# A nanobody against a Variovorax response regulator

The binder covers a mostly helical surface, edged by loops and strands, on a response regulator of citrate/malate metabolism from an unclassified Variovorax. The sequence may represent just one domain.

Target: MPLITFVAEDSEIVLDALIQALERLVQARVIGTATTAADSIAWLVANAEEWDLAVIDLYLNQGTGLEILTAVAERLPWQRVAILAIDPADPVRETCLSLGANAVFDKSTQLESFIEFCGRAGKSASTL

Starting nanobody (VHH): EVQLLESGGGLVQAGDSLRLSCAASGRTFDIYAVGWFRQAPGKEREFVAAIQAFSDNTYYADSVKGRFTISRDNAKNTVYLQMNSLKPEDTAIYYCAARFLNLDLSFYSESSYSYWGQGTQVTVSS

Co-folded model of the target and the binder:
């Protein structure tokens, strides 16, 4: 079963690279994307039982990933949320984790760890 | 953990063309954004060109637009820099650099690249 994935990212170029990475390296299926916090929340709420992984860029042109994270803090037990951010300082990481993010990754230095996390999320969604 | 090796440098005359190669070992190169940088004697290292991970989107420094072309051959795990209409000002050591994916737009900054080749010399005589 592919890892059913939503992505919040406001750059078309970055979004395309991220979808390719998720689908080729993680065997994810990206079924939804949005470029703003408001549109992301609308999608995630409307599809509250349909997704396994939400990949959220913390800094969007309209709104923040913190708003999205807050909106999906109460979710199904297998649903995982990963935050991507440029140079996330410890207070930012701690805030994201306290709001229910499963992991926070630096977009420039921690993308290999992000891909590994996504692979483990797929294993958790699938029983042995 | 990719290892990069540049080749194709040499001495040429102004107006000539030259093709540099950046061969990668280890992982499939298409998952990396790849950039070319150069350092002329007595100058700081500067951005030349980049190609994004998973795409053919390319970027160039103003000084080389229209003359240089960056491209990728995923079957050979190699990125090329085709340099046409070379000028003496293009004389430099050329470095290939790579980073895993490019989920930001800092591709022209050398600090955003994690892996570097040893460099290849290009000398353009008048």
């Amino acid at each position: 079963m592919p890892l059913i994935t939503f992505v919040a990212e406001d750059s078309e170029i970055v979004l395309d690279a991220l979808i390719q990475a998720l689908e080729r390296l993680v065997q994810a299926r990206v079924i939804g994307t949005a470029t703003t916090a408001a549109d992301s929340i609308a999608w995630l709420v409307a599809n509250a039982e349909e997704w396994d992984l939400a990949v959220i860029d913390l800094y969007l042109n309209q709104g923040t990933g913190l708003e999205i994270l807050t909106a999906v803090a109460e979710r199904l037990p297998w649903q995982r949320v990963a935050i991507l951010a440029i140079d996330p300082a410890d207070p930012v990481r701690e805030t994201c984790l306290s709001l229910g993010a499963n992991a926070v990754f630096d977009k420039s230095t921690q993308l290999e760890s992000f891909i590994e996390f996504c692979g483990r999320a797929g294993k958790s969604a699938s029983t042995l | 953990e990719v290892q990069l090796l540049e080749s194709g440098g040499g001495l040429v005359q102004a107006g000539d063309s030259l093709r540099l190669s950046c061969a990668a070992s280890g992982r499939t190169f298409d998952i990396y954004a790849v950039g070319w940088f150069r350092q002329a004697p007595g100058k700081e290292r500067e951005f030349v060109a980049a190609i994004q991970a998973f795409s053919d989107n390319t970027y160039y420094a103003d000084s080389v637009k229209g003359r240089f072309t960056i491209s990728r051959d995923n079957a050979k795990n190699t990125v090329y820099l085709q340099m046409n209409s070379l000028k003496p000002e293009d004389t430099a050591i050329y470095y290939c650099a790579a980073r895993f994916l490019n989920l930001d737009l800092s591709f022209y900054s050398e600090s955003s690249y994690s892996y570097w080749g040893q460099g290849t010399q290009v000398t353009v005589s008048s």

All structures and binding effects here are inferred by computation, not observed. Numbering is sequential along each chain rather than by an antibody scheme. Each mutant is built on and compared with the baseline, the best design so far.

## Q52→L

Q52→L is predicted to enhance binding. This CDR2 position only grazes target I13, before and after. A nonpolar side chain may suit that neighbor better, though the contacts show no clear gain. L52 enters the baseline.

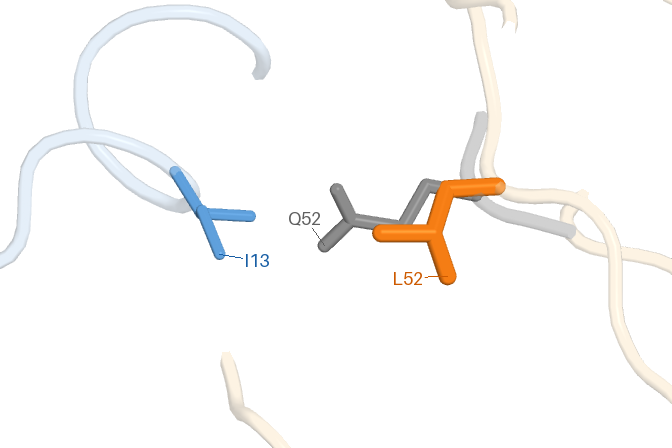
Q52→L near target I13, with the old side chain gray, the new one orange and target residues blue. Only one of the repeated predictions is pictured each time, with dashes for its possible hydrogen bonds; the text goes by what most predictions agree on, which may be fewer bonds.

## L52→P/L103→K

L52→P/L103→K sharply decreases predicted affinity, leaving no reliable binding geometry. In the baseline, CDR3 residue L103 lies against target V14, A17, L18 and L111. Lysine would bring a charge into that hydrophobic patch, while proline could distort CDR2. Either may be responsible, and neither is kept.

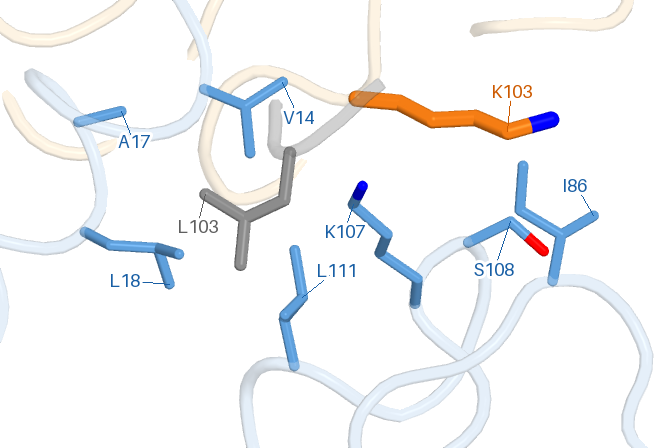
L103→K with target V14, A17, L18, K107 and L111.

## F29→V/R99→N

F29→V/R99→N likely makes a much looser binder, and both are dropped. F29 in CDR1 has no lasting target contact, and R99 in CDR3 only brushes target K107, S108 and L111. Such light contacts do not explain why the mutant cannot be placed reliably.

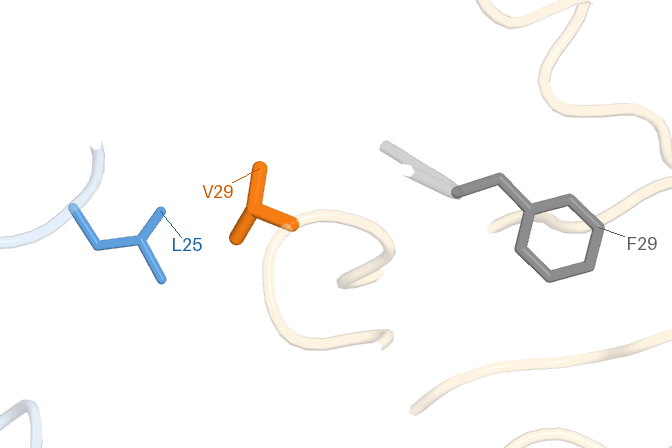
F29→V near target L25, with the mutant laid onto the earlier design's pose.

## L101→Y/L105→F

With L101→Y/L105→F in the sequence, affinity is expected to be far lower. Both CDR3 leucines cover nonpolar target residues: A21 and L111 for L101, and I13 for L105. Aromatic rings may be too bulky here, although no dependable complex emerges to show it. The leucines stay.

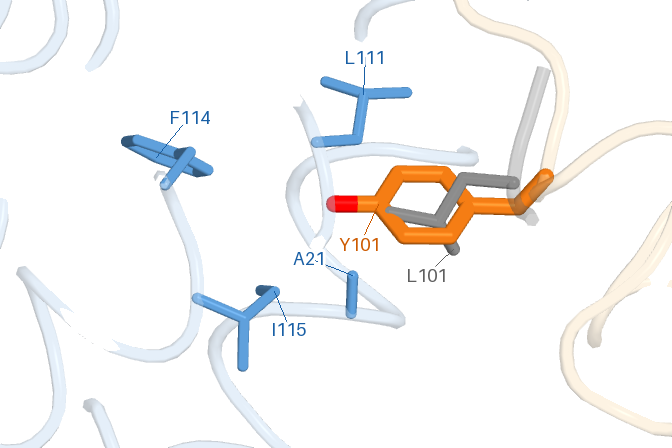
L101→Y with target A21, L111, F114 and I115.

## I31→T/L103→F

With I31→T/L103→F, the modelled complex seems more tightly bound, and both are adopted. CDR1 position 31 skims target L25 either way. F103 keeps the leucine's contacts with target A17, L18 and L111 and its hydrogen bond to K107, while trading V14 for A21 and F114.

The ring plausibly fills the hydrophobic patch better, but its effect is not separated from that of T31. Elsewhere, binder Y59 and L105 pick up target I13 and V14, respectively, and binder F100 loses target L25.

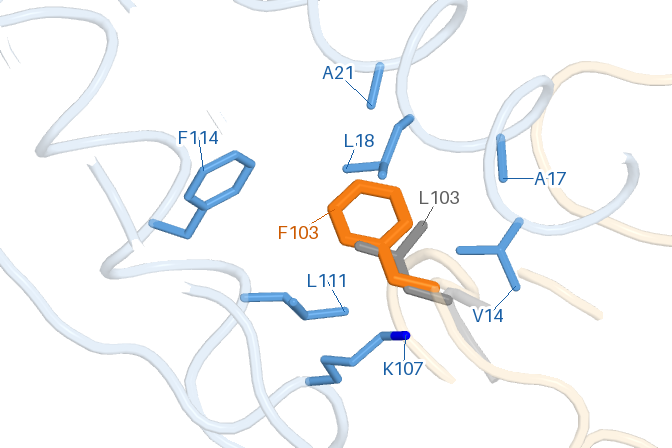
L103→F among target V14, A17, L18, A21, L111 and F114.

## D104→Q/L105→V

If D104→Q/L105→V is introduced, the target is predicted to find the binder a far looser partner, with no settled placement. D104 in CDR3 lightly touches target V14, I86, K107 and S108, while L105 rests on target I13 and V14. Glutamine removes a negative charge near that lysine, and valine shortens the hydrophobic reach. Either could matter, and the baseline stands.

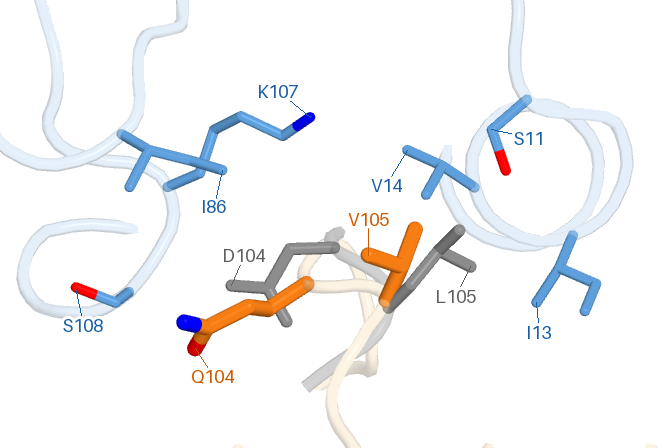
D104→Q/L105→V with target I13, V14, I86, K107 and S108.

## N57→T/R99→N/F107→L

The prediction for N57→T/R99→N/F107→L is enhanced binding, so all three carry forward. CDR2 position 57 shifts its glancing contact from target D16 to I13. Position 99 moves its hydrogen bond from the backbone of target K107 to that of S108. Binder position 107 in CDR3 has no stable target contact before or after.

Binder R27 gains a salt bridge to target E112. F103 adds target V14 and a backbone-to-backbone hydrogen bond with K107 but loses A21 and F114, and binder Y59 eases off target I13. The new polar links may explain the gain, though no single substitution can be credited. R99→N fared badly alongside F29→V, so its effect appears to depend on context.

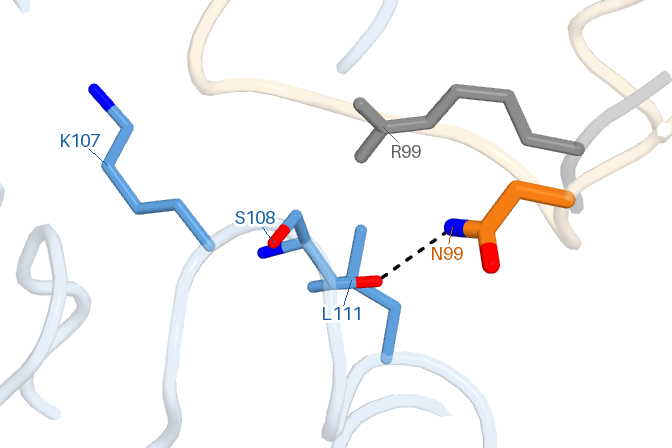
R99→N beside target K107, S108 and L111.

## D104→E

D104→E alone greatly decreases predicted affinity and is rejected. The aspartate sits against target I86 and hydrogen-bonds to S108, whereas glutamate holds no steady contact. Binder R27 also loses its salt bridge, N99 its hydrogen bond and F103 its backbone-to-backbone bond. Since the charge is unchanged, the extra methylene probably spoils a close fit.

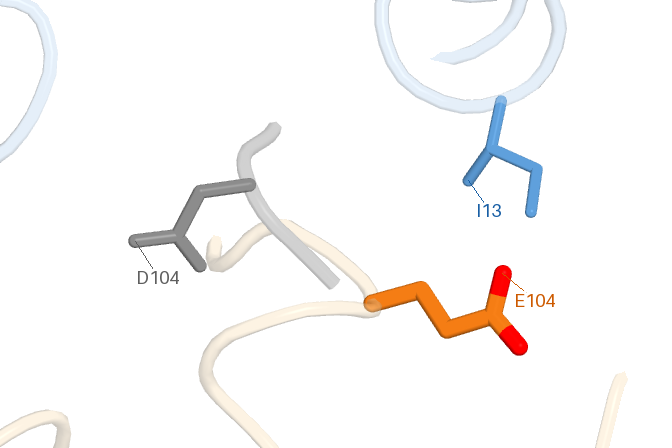
D104→E and target I13, with the old binder laid onto the new pose.

## R27→G/Y59→A/L101→W

R27→G/Y59→A/L101→W likely yields a far looser binder, one that cannot be positioned with confidence. Glycine removes the CDR1 salt bridge to target E112, and alanine trims a CDR2 residue that skims target I13. Tryptophan may overcrowd the space L101 occupies against target A21, L111 and I115. The effects cannot be separated, and none is retained.

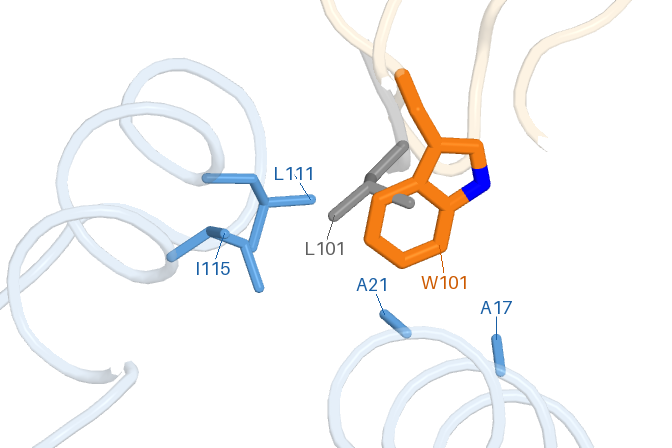
L101→W with target A17, A21, L111 and I115.

## D30→G/L101→I

Once D30→G/L101→I is present, expected affinity is much lower and the binding mode is uncertain. Glycine gives up the salt bridge from CDR1 residue D30 to target R24. Isoleucine matches leucine in size but branches nearer the backbone, which may fit target A21, L111 and I115 less well. Either could account for the loss, and both are discarded.

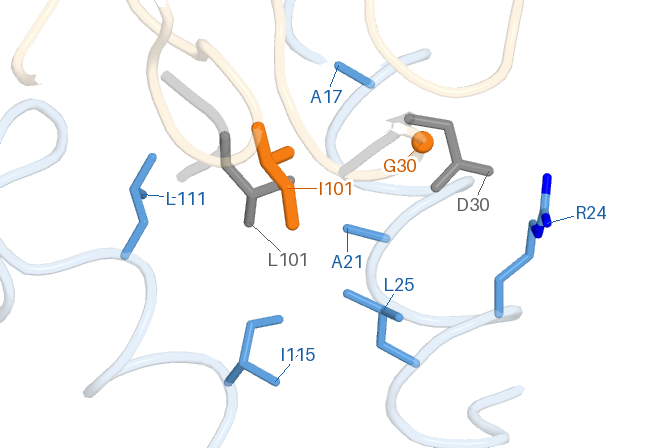
D30→G/L101→I with target A21, R24, L25, L111 and I115.

## F103→I

With F103→I, the complex seems far more loosely bound in the model and lacks a trustworthy arrangement. F103 spans target V14, A17, L18, K107 and L111 and forms backbone hydrogen bonds with K107. Leucine is tolerated here in earlier baselines, so losing the ring is probably not the whole story. Isoleucine's β-branch may disturb the packing or the hydrogen-bonded backbone. F103 remains.

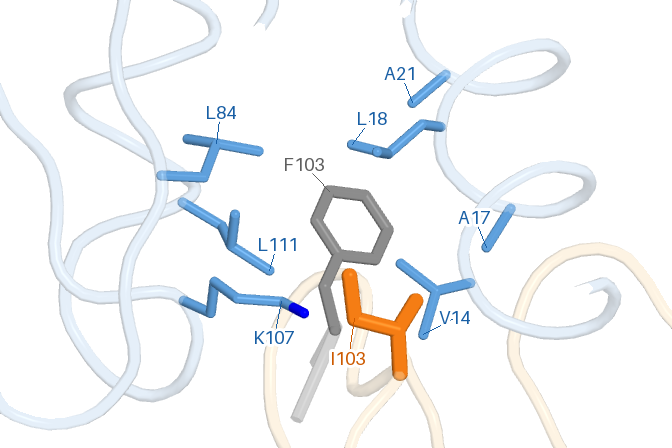
F103→I among target V14, A17, L18, K107 and L111.

## F29→V/Y32→L

Given F29→V/Y32→L, the binder is predicted to be a much tighter partner for the target, and both join the baseline. Neither CDR1 position holds a target contact before or after, so the contacts offer no explanation. Smaller side chains might help the loop present binder R27 and D30. F29→V also appears in an earlier, much weaker prediction, so it cannot be assumed to help alone.

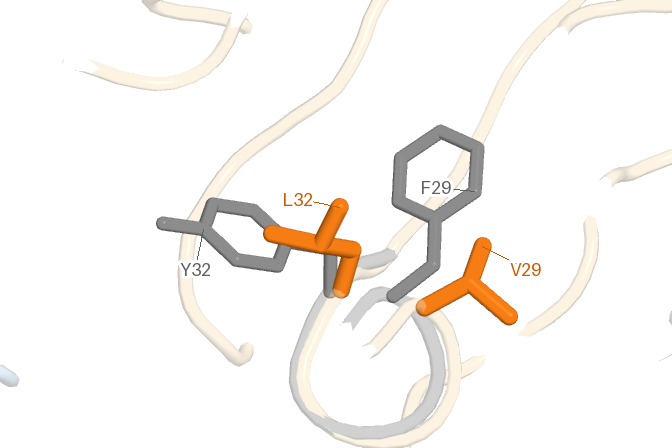
F29→V/Y32→L, with no target residue close enough to be drawn.

## F100→L

F100→L is predicted to reduce binding severely, with no consistent placement, and is not kept. In CDR3, F100 covers target L25, L111, E112 and I115, bridging two helical segments. Leucine is still hydrophobic but probably lacks the breadth to cover both.

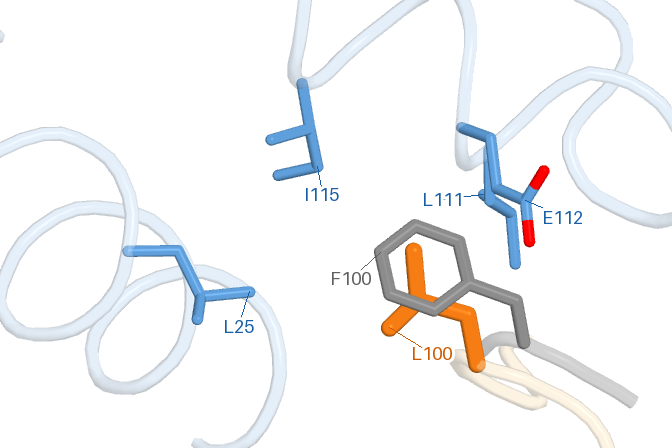
F100→L with target L25, L111, E112 and I115.

## L101→M/D104→F/L105→M

L101→M/D104→F/L105→M lowers computed affinity substantially. M101 preserves the contacts with target A21, L111 and I115. F104 reaches target V14, L84, K107 and L111 and removes a like-charge pairing with target D106, but gives up I86 and the hydrogen bond to S108. M105 leaves target I13 and V14 for S108.

Binder T57 loses target I13, N99 its hydrogen bond and F103 its backbone-to-backbone bond, while R27 lies closer against target E112. The new hydrophobic contacts apparently fail to repay the disruption around CDR3. The baseline is unchanged.

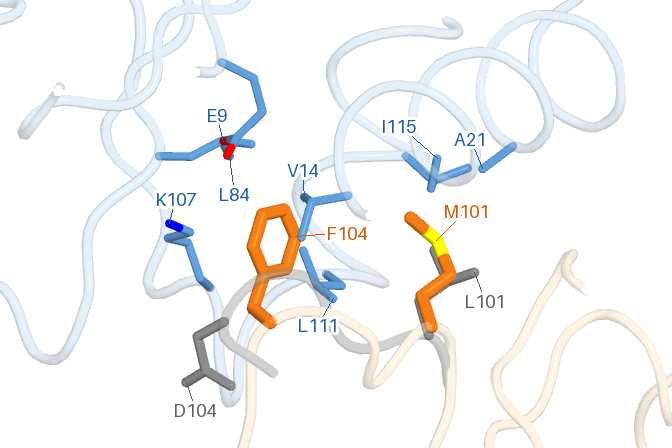
L101→M/D104→F with target V14, A21, L84, K107, L111 and I115.

## F54→W/N99→S

F54→W/N99→S likely loosens binding a great deal and leaves the complex poorly defined. F54 in CDR2 lies along target Q20, A21, R24 and L25, where tryptophan may be too large. Serine may be too short to reproduce N99's hydrogen bond to the backbone of target S108. The cause is unresolved, and both are set aside.

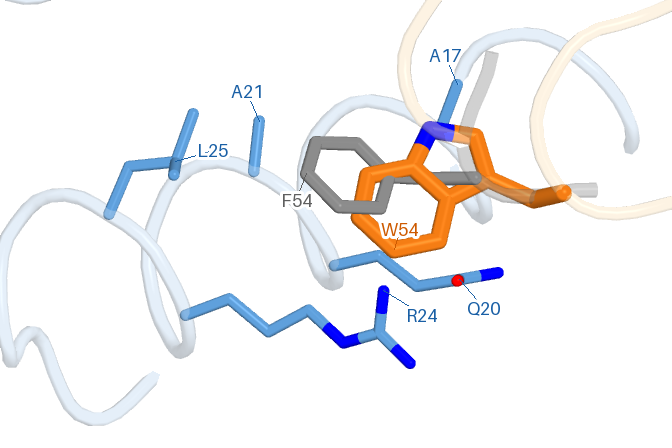
F54→W with target Q20, A21, R24 and L25.

## Y59→I/N102→L

With Y59→I/N102→L in place, affinity is expected to be much lower, so neither is adopted. Position 59 loses its faint contact with target I13. In CDR3, N102 brushes target K107, S108 and L111, whereas L102 presses against S108.

Binder D104 loses its hydrogen bond to that serine, suggesting that leucine intrudes on a polar site, though I59 may contribute. D104 also leaves the like charge of target D106 and binder R27 gains packing against target E112, but neither appears to compensate.

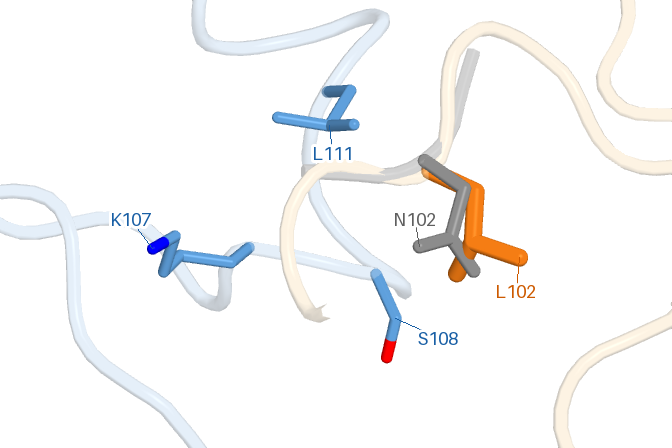
N102→L beside target K107, S108 and L111.

## R27→Y

With R27→Y, the modelled complex seems far looser and has no well-defined geometry. Neutral tyrosine cannot replace the salt bridge to target E112. As a lone substitution, it suggests that this charge pair helps anchor CDR1. R27 stays.

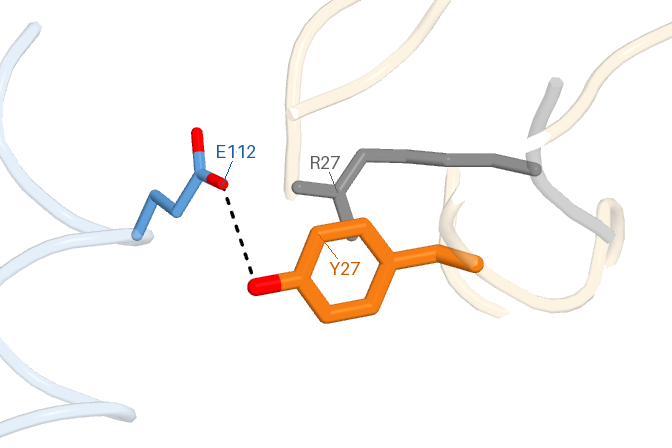
R27→Y beside target E112.

## The final design

The best design is the baseline reached with F29→V/Y32→L. It carries F29→V/I31→T/Y32→L/Q52→L/N57→T/R99→N/L103→F/F107→L and is predicted to bind far better than the start, through a confidently modelled interface.

Final sequence: EVQLLESGGGLVQAGDSLRLSCAASGRTVDTLAVGWFRQAPGKEREFVAAILAFSDTTYYADSVKGRFTISRDNAKNTVYLQMNSLKPEDTAIYYCAANFLNFDLSLYSESSYSYWGQGTQVTVSS

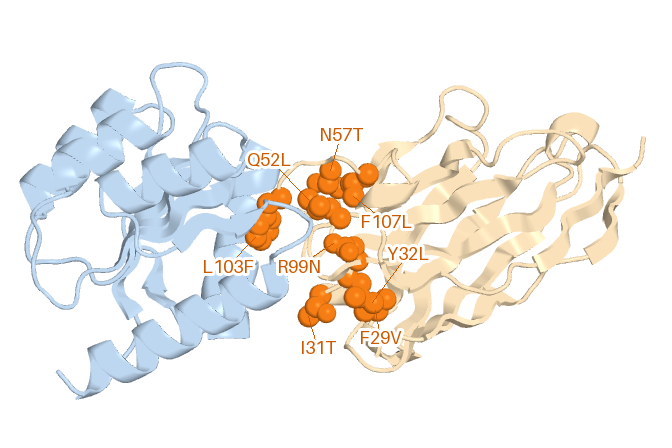
The final complex, with the target pale blue, the binder pale orange and side chains that differ from the start as orange spheres.

## What this target wants

The predictions favor a closely fitted hydrophobic center supplied mainly by CDR3. Binder F103 covers target V14, A17, L18, L111 and F114, while F100 and L101 extend the coverage to A21, L25 and I115. Binder L105 and T57 meet target I13, and F54 lies along the helix from Q20 to L25. Phenylalanine is favored at 54, 100 and 103 and leucine at 101 and 105, although replacements at 54, 101 and 105 are only tested in combination.

Around that center, the models favor a positive side chain at binder 27 for target E112 and a negative one at 30 for target R24. Short polar residues (N99, N102 and D104) suit the target's K107–S108 loop, together with backbone hydrogen bonding from F103. Smaller residues at binder 29 and 32 are favored as a pair, despite lying off the interface.

The predictions argue against breaking either salt bridge, adding bulk at 54 or 101, or placing a charge at 103. Even conservative substitutions can be costly: F100→L, F103→I and D104→E each bring a large predicted loss on their own.